# An antibody interface with an Arcticibacter protein

The target is a dinitrogenase iron-molybdenum cofactor biosynthesis domain-containing protein from Arcticibacter.

Target sequence: MIIGIAIQENVLYSRIHRQFGRCPWFAIYDSSSDELTYVKNAEQDSVKDAGLNVASMLIAEGVTKVVAGRFGILTADYLREQRVQMIIPLKDEMTLEGLLENINPARVSKQKL

Starting antibody Fv, numbered sequentially along each chain: VH: QVQLVQSGAEVKKPGSSVKVSCKASGGSFRRLSISWVRQAPGQGLEWMGWILLSNGETNYAQKFQGRVIITADESSNTAYMELNSLKSEDTAVYYCAKSFGKERVQGKISPLFDFRIWGQGTMVTVSS VL: DIVLTQTPLSLPVSLGDQASISCRSSQSVLDSDGNTNLHWYLQKPGQSPKLLIYKASNRFSGVPDRFSGSGSGTDFTLKISRVEAEDLGVYFCSQLSESGPLTFGAGTKLELK

Modelled complex:
């Protein structure tokens, strides 16, 4: 499963970003390999179609689920047509790390110094 | 979770070559990024190079350019580091390490270099 | 290449002491995305290094909160608020510039008096 996550910063403690198309970064997470790729959002400051262009890019990456605080109407219609699930976190303070732990519980490191 | 297991210690003569293996398990091999780092006895760490297993791209530190070859074999889930023309100053523990993840900016992919997972190290001794 | 200078090279402590380790880079390690790609590792005798702090100030998962990283530009500090026996070993900083090779500091040995 490949999930695209709108985030504020390219770090694990980043909050989930409220706006799907205007976030600074995406995290693309492949749960089958436990691999994370941070992708800088080239559409953050686009005049129009930021959400649609981002959705298209994520779909080309093989993303089937996306996470953000909200989605614009046209972007939501496009994602639905492309069979991409939209997930809105219940907690405003949800972090990228917290979300990844929910997706893959074995991911939590218990490193002892 | 990915684990990295390296080949055993080696004793080599000056002018010879060594090829250290790093076998990955517990994850998809093709999605890994592997770096090689060495540590001479009582000394600090020295980065040698990396390989992106998704596309085979390599990058070598200037000091080792022309002497180091980093390769991978997907059929055995093993990465290799070969160091040629060995000298006594190449006596070190050689580590393979995996970055936590990758970063894409304007289509360019690079490892993050926050090495989370390390192999156990391979001692290579070069003596005459 | 960016040279990382660590001070002190040896830091004798008693258990319960606060410890402070410095890492100075020969030039800024801030990348074009605003990230400071400076990391801290602990290496115990006979073991591989372990990641403690990534991007100057972010504790890696499972790292106790007595560890903190700070700094920007060229001057960075790792602090341990109360040294425990498991904290003994050699601490390394590392950096990656956008175009240069990954480099490491020479290390700081934290040891009992």
């Amino acid at each position: 499963m490949i999930i695209g996550i709108a985030i504020q910063e390219n770090v694990l403690y980043s909050r989930i970003h409220r706006q799907f198309g205007r976030c600074p970064w995406f995290a693309i997470y492949d749960s089958s390999s436990d691999e994370l790729t941070y992708v800088k959002n080239a559409e953050q400051d686009s005049v129009k179609d930021a959400g649609l262009n981002v959705a298209s890019m994520l779909i080309a990456e093989g993303v089937t689920k996306v996470v953000a605080g909200r989605f614009g109407i046209l972007t939501a219609d496009y994602l639905r047509e492309q069979r991409v699930q939209m997930i809105i976190p219940l907690k405003d303070e949800m972090t990228l790390e917290g979300l990844l732990e929910n997706i893959n519980p074995a991911r939590v490191s218990k490193q002892k110094l | 979770q990915v684990q990295l297991v390296q080949s055993g210690a080696e004793v080599k003569k000056p002018g010879s070559s060594v090829k250290v293996s790093c076998k990955a398990s517990g994850g998809s091999f093709r999605r890994l990024s592997i770096s090689w780092v060495r540590q001479a006895p009582g000394q600090g760490l020295e980065w040698m190079g990396w390989i992106l297993l998704s596309n085979g791209e390599t990058n070598y530190a200037q000091k080792f350019q022309g002497r180091v070859i980093i390769t991978a074999d997907e059929s055995s889930n093993t990465a290799y580091m070969e160091l040629n023309s060995l000298k006594s100053e190449d006596t070190a523990v050689y580590y393979c390490a995996k970055s936590f993840g990758k970063e894409r900016v304007q289509g360019k992919i690079s490892p993050l270099f926050d090495f989370r997972i390390w192999g156990q190290g391979t001692m290579v001794t070069v003596s005459s | 290449d960016i040279v990382l200078t660590q001070t002190p090279l040896s830091l004798p402590v008693s258990l319960g002491d606060q410890a402070s380790i410095s890492c100075r880079s020969s030039q800024s390690v801030l990348d074009s995305d605003g990230n400071t790609n400076l990391h801290w590792y602990l290496q115990k005798p006979g073991q591989s290094p372990k990641l403690l702090i990534y991007k100057a100030s972010n504790r890696f998962s499972g790292v106790p909160d007595r560890f903190s990283g700070s700094g920007s530009g060229t001057d960075f500090t790792l602090k341990i608020s109360r040294v425990e026996a498991e904290d003994l070993g050699v601490y390394f900083c590392s950096q990656l510039s956008e175009s240069g090779p990954l480099t490491f500091g020479a290390g700081t040995k934290l040891e009992l008096k």

All structures and binding changes here are computed predictions, not measurements.

## CDR-H3, CDR-H1 and CDR-L1

Problem 1. VH F100 packs against target L12, L36 and R107. VH R104 makes backbone hydrogen bonds with target Y38 and K40, touches V39 and forms a salt bridge with E61. Is predicted binding worse or better with VH F100D/R104I?

Solution. Worse, so the parent sequence stays. No reliable binding geometry emerges. Burying aspartate beside leucines could be costly, as could losing the salt bridge.

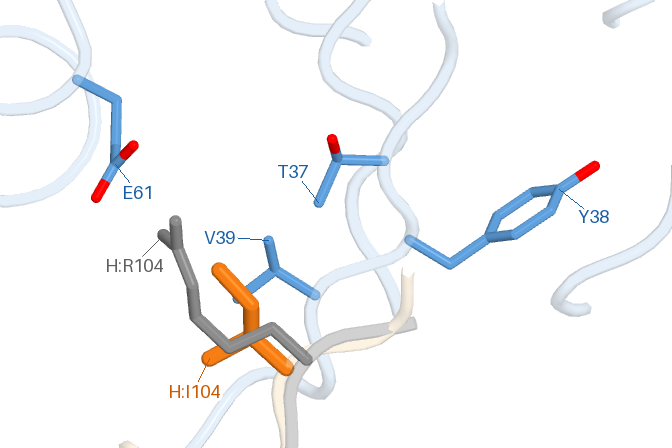
VH R104I near target T37, Y38, V39 and E61, with the old side chain gray, the new orange and the target blue. Here and below, any dashes link polar atoms that lie close in one sampled model; the discussion ignores those that don't recur across predictions.

Problem 2. VH V105 rests against target W25 and K40, and VL N35 hydrogen-bonds to target N10. Can you tell me whether modelled binding gets worse or better with VH V105L and VL N35D?

Solution. Much worse, most likely; neither is kept. The complex is too uncertain to interpret, though leucine branches differently from valine and aspartate lacks asparagine's hydrogen-bond donor.

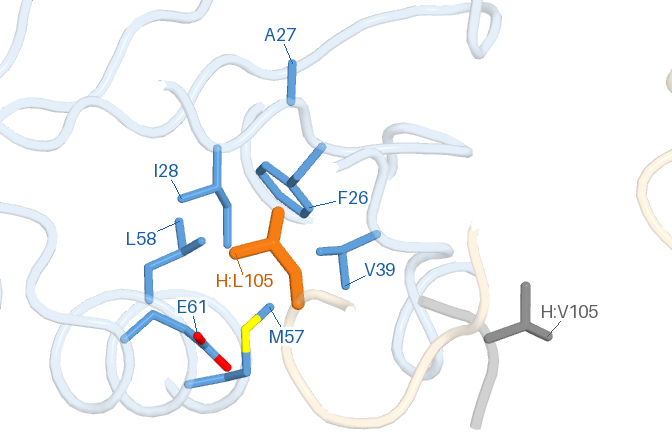
VH V105L, overlaid on the parent's pose, near target I28, V39, M57 and E61.

Problem 3. VH S28 grazes target S33. VL D33 packs against target W25 and K40, pairing with the lysine's charge. Do VH S28T and VL D33G push predicted affinity up or down?

Solution. Up, and both enter the parent sequence. The threonine hydrogen-bonds to target S32, while the glycine only brushes W25. The new bond or a freer loop may outweigh the lost salt bridge.

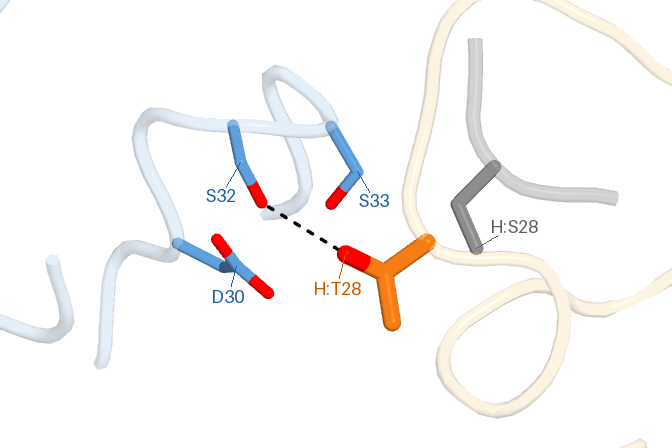
VH S28T near target D30, S32 and S33.

Problem 4. VH F100 lies against target L12 and L36, and VH K102 pairs its backbone with target L36 and Y38. Good or bad for predicted binding: VH F100R/K102R?

Solution. Very bad; the parent sequence stands. The antibody finds no convincing placement. Arginine can make lysine's backbone bonds, so a charge among the leucines is the likelier, though unproven, cause.

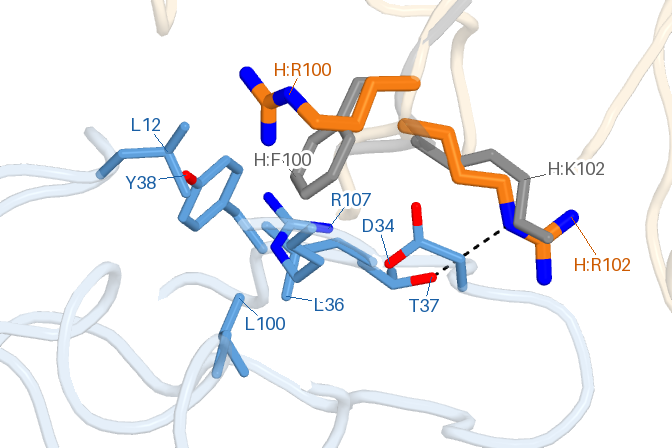
VH F100R/K102R near target L12, L36, Y38 and R107.

Problem 5. VH G26 skims target S32 and S33, while VH R104 holds the target's Y38–K40 strand and E61. Is VH G26D/R104Y predicted to be a stronger binder?

Solution. No, far weaker, and it is dropped. Its pose is uncertain. Tyrosine cannot form the salt bridge, and replacing glycine may strain the backbone.

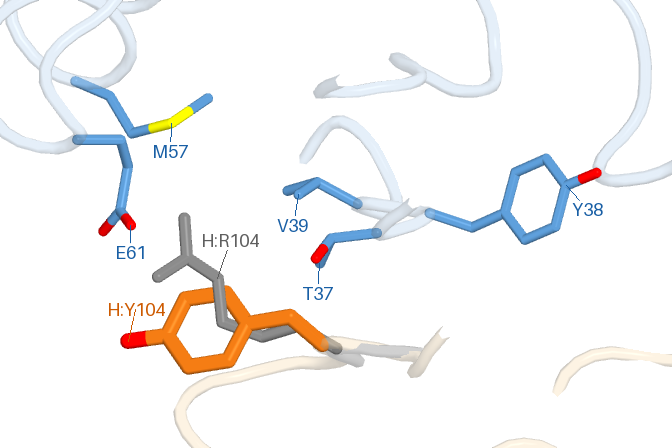
VH R104Y near target Y38, V39, M57 and E61.

## CDR-L2 and CDR-H3

Problem 6. VH L32 lightly touches target E35, and VL N58 packs and hydrogen-bonds with target Y13. Could VH L32S and VL N58Y weaken the modelled interaction?

Solution. Unlikely; they should strengthen it, and both are kept. The serine remains marginal, but the tyrosine hydrogen-bonds to target E9 and covers V11. VH F100 also gains target D34 and L100. A ring with a hydroxyl plausibly suits this partly polar, partly greasy patch.

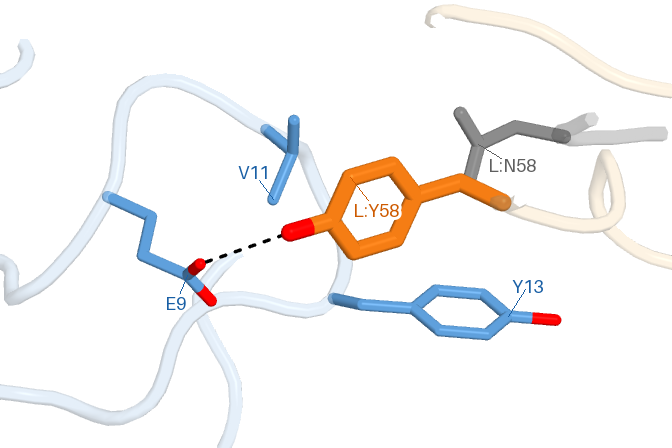
VL N58Y near target E9, V11 and Y13.

Problem 7. VH R104 pairs with target E61, and VL Y58 contacts target E9 and V11. Is predicted binding worse or better with VH R104H and VL Y58V?

Solution. Far worse; both are discarded. Histidine keeps the backbone bonds but loses the salt bridge, and valine packs against target Y13 instead of E9 and V11. Both shorter side chains apparently lack reach.

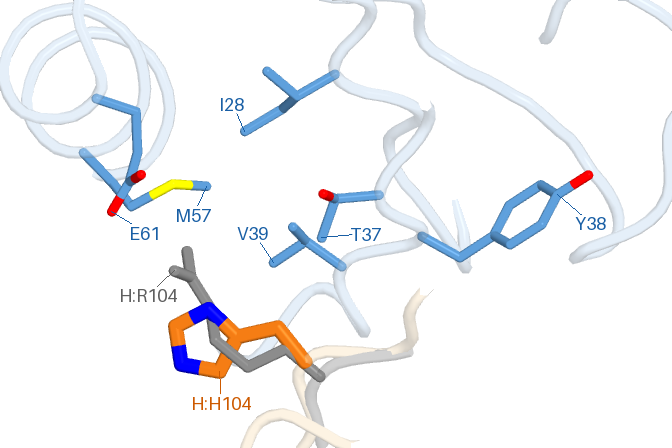
VH R104H near target Y38, V39, M57 and E61.

Problem 8. Framework residue VL Y54 packs against target V11, and VL R59 makes a backbone hydrogen bond to target Y13. Does modelled binding get worse or better with VL Y54S/R59K?

Solution. Most likely neither, so the parent sequence stays. Serine hydrogen-bonds to target Y13, which the lysine hardly reaches. Gains and losses may cancel.

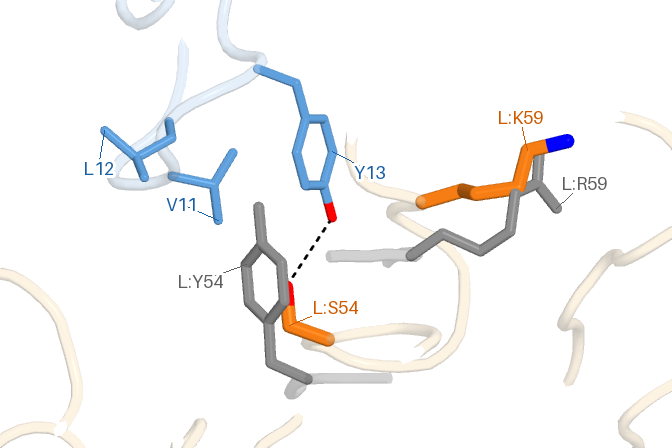
VL Y54S/R59K near target V11, L12 and Y13.

Problem 9. VH F100 now nestles among target L12, Y29, D34, L36, L100 and R107, and VL Y54 touches target V11. Do VH F100Y and VL Y54W push predicted affinity up or down?

Solution. Sharply down; neither is kept. The new tyrosine hydrogen-bonds to target D34 and R107 but packs only against L36, and the tryptophan shifts to target L12. Polar bonds may poorly replace hydrophobic burial, although the bulkier tryptophan could also contribute.

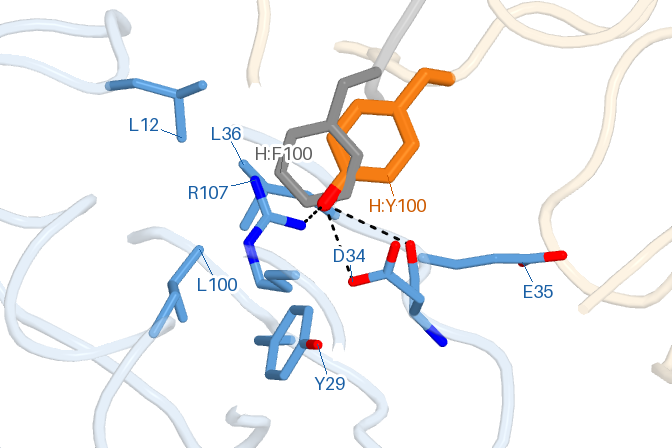
VH F100Y near target L12, D34, L36, L100 and R107.

Problem 10. VH R104 bridges to target E61. VL K55 hydrogen-bonds to target N10 and packs against V11. Good or bad for predicted binding: VH R104K and VL K55L?

Solution. Bad, so the parent sequence stays. Lysine preserves arginine's contacts, salt bridge included. Leucine keeps target V11 but loses N10, and VL Y58 releases target E9. These missing hydrogen bonds may explain the decline.

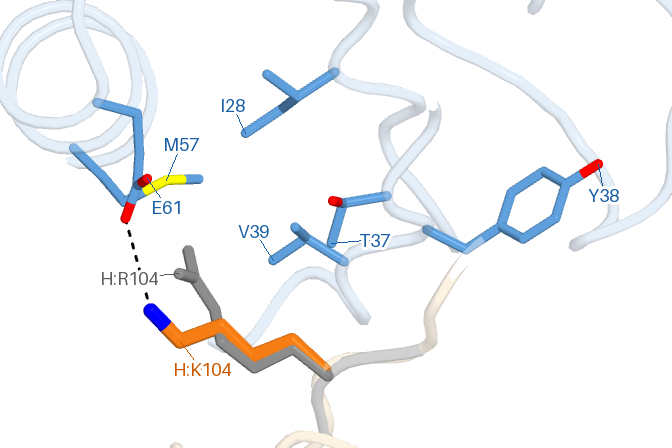
VH R104K near target Y38, V39, M57 and E61.

## CDR-H3, CDR-L3 and CDR-L1

Problem 11. VH V105 sits against target W25 and K40, while VL L96 has no lasting target contact. Is the variant with VH V105I and VL L96D predicted to bind more strongly?

Solution. Yes, and it becomes the parent sequence. Isoleucine keeps the same partners, and the aspartate makes no stable contact. Unlike leucine, isoleucine adds bulk while preserving valine's beta branch, which may improve the fit; an indirect effect of the aspartate is also possible.

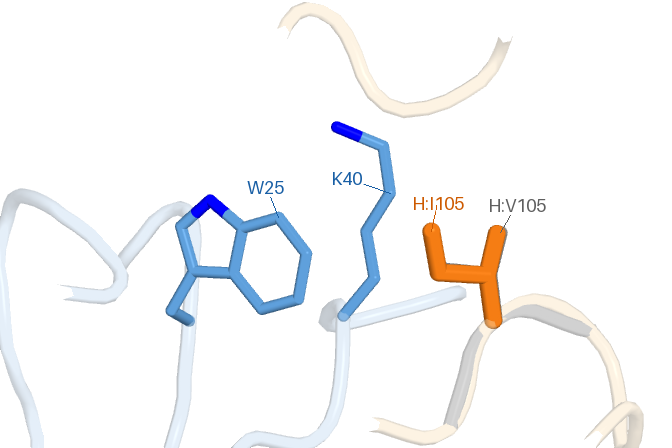
VH V105I near target W25 and K40.

Problem 12. Neither VL D31 nor VL T36 consistently touches the target. Could VL D31H/T36N weaken the modelled interaction?

Solution. Unlikely; it should strengthen it, and both substitutions carry forward. Neither new residue settles against the target. Elsewhere, VH R31 gains a backbone hydrogen bond to target E35 while VH K102 loses a salt bridge to it. The contacts do not explain the gain.

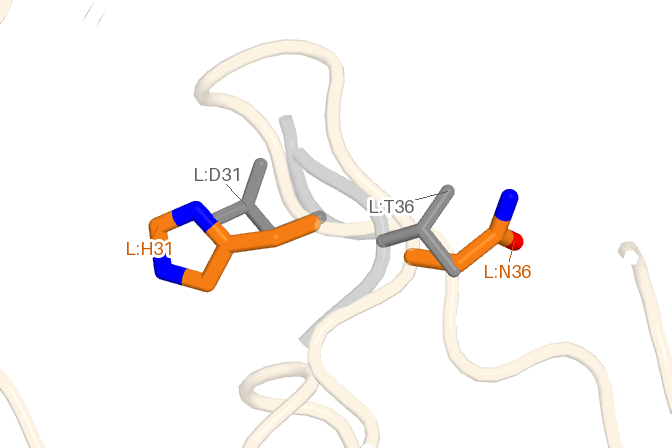
VL D31H/T36N, with no target residue close enough to draw.

Problem 13. VH R104 grips the target strand and E61, and VH I105 packs against target W25 and K40. Is predicted binding worse or better with VH R104N/I105T?

Solution. Much worse; the parent sequence remains. No dependable complex is predicted. Smaller polar residues probably sacrifice both charge pairing and hydrophobic packing.

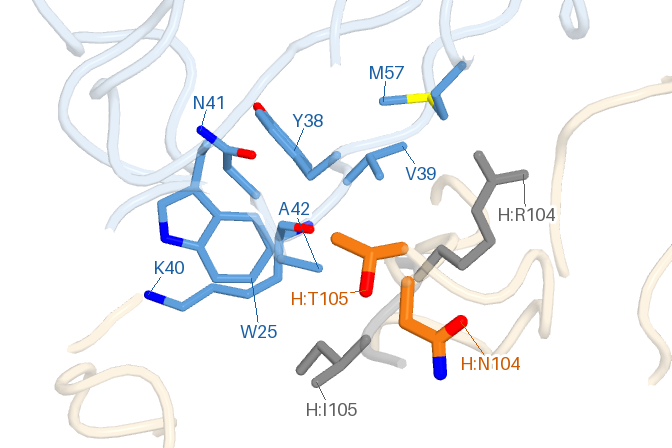
VH R104N/I105T, overlaid on the parent's pose, near target W25, Y38, V39 and K40.

Problem 14. VL G33 now makes a backbone hydrogen bond to target N10, and VL Y58 contacts target E9, V11 and Y13. Does modelled binding get worse or better with the reversions VL G33D/Y58N?

Solution. Worse, most likely, and they are not kept. Aspartate bonds to target N10 and packs against W25, but asparagine merely grazes V11. Losing the tyrosine's broad contact seems the likelier cause.

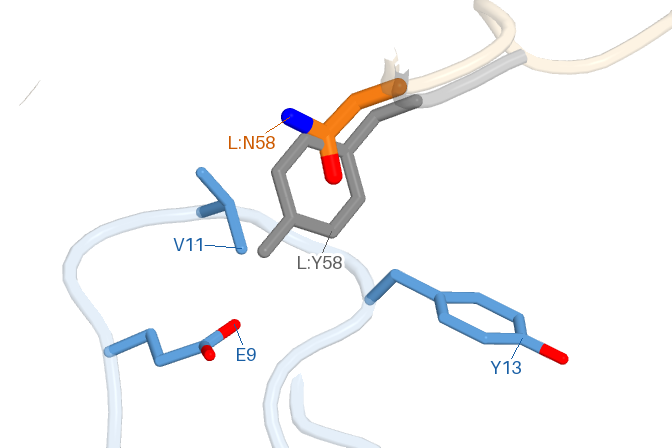
VL Y58N near target E9, V11 and Y13.

## CDR-H1 and the VL loops

Problem 15. VH R31 meets target E35 through packing, a salt bridge and a backbone hydrogen bond. VL G33 bonds to target N10. Do VH R31K and VL G33D push predicted affinity up or down?

Solution. Neither direction, it seems; the parent sequence stays. Lysine retains only the packing, and aspartate again contacts target N10 and W25. Tolerance of that aspartate here further implicates VL Y58N in the previous step.

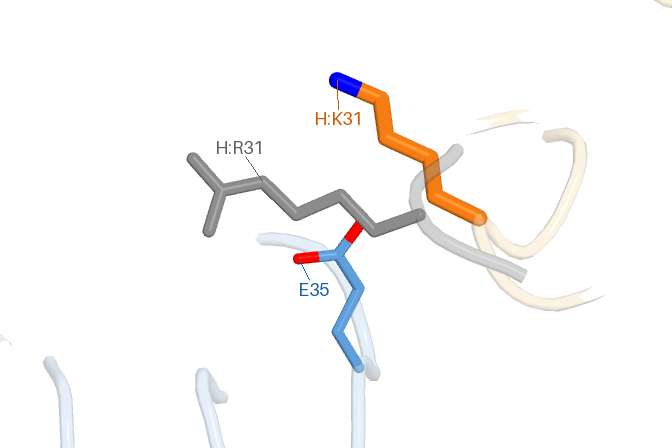
VH R31K beside target E35.

Problem 16. VH R31 engages target E35, and VL F60 packs against target Q111. Good or bad for predicted binding: VH R31S and VL F60D?

Solution. Neither good nor bad, and neither is adopted. Serine hydrogen-bonds to target E35, while the aspartate and several VL neighbors let go of target Q111. The salt bridge and these contacts appear dispensable.

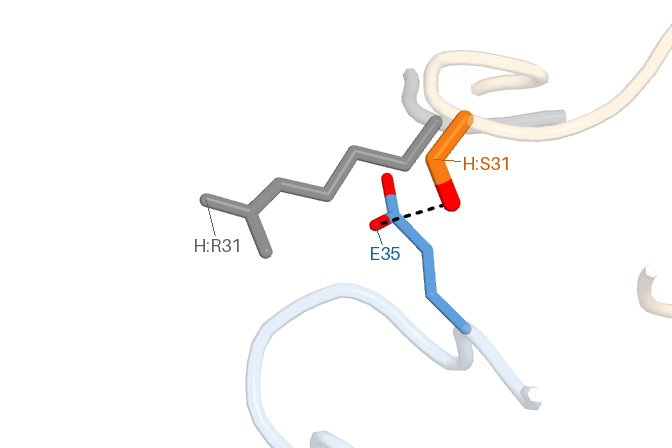
VH R31S beside target E35.

## The whole interface

The best design comes from step 12 and carries VH S28T/L32S/V105I and VL D31H/D33G/T36N/N58Y/L96D. It is predicted to bind far better than the start, with a confidently modelled interface.

Final sequence: VH: QVQLVQSGAEVKKPGSSVKVSCKASGGTFRRSSISWVRQAPGQGLEWMGWILLSNGETNYAQKFQGRVIITADESSNTAYMELNSLKSEDTAVYYCAKSFGKERIQGKISPLFDFRIWGQGTMVTVSS VL: DIVLTQTPLSLPVSLGDQASISCRSSQSVLHSGGNNNLHWYLQKPGQSPKLLIYKASYRFSGVPDRFSGSGSGTDFTLKISRVEAEDLGVYFCSQDSESGPLTFGAGTKLELK

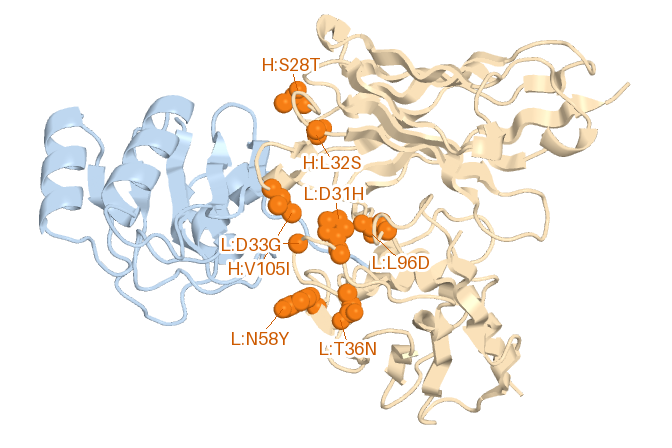
The final complex, target pale blue and binder pale orange, with side chains that differ from the start as orange spheres.

Because substitutions come in pairs, single-position preferences are inferences. The predictions favor a CDR-H3 whose backbone, at VH K102 and R104, pairs with the target's L36–K40 strand. Around it they favor phenylalanine at VH 100 among the target leucines, arginine at VH 104 reaching target E61, and a beta-branched hydrophobic residue at VH 105 against target W25 and K40.

On VL, they favor tyrosine at 58 across target E9, V11 and Y13, and hydrogen-bonding side chains at 35 and 55 for target N10. VH 31 and VL 33 and 60 look more permissive.

Avoid charge or an added hydroxyl at VH 100, replacing VH R104, and shrinking VL Y58: every variant with such a change is predicted to bind less well than its parent sequence.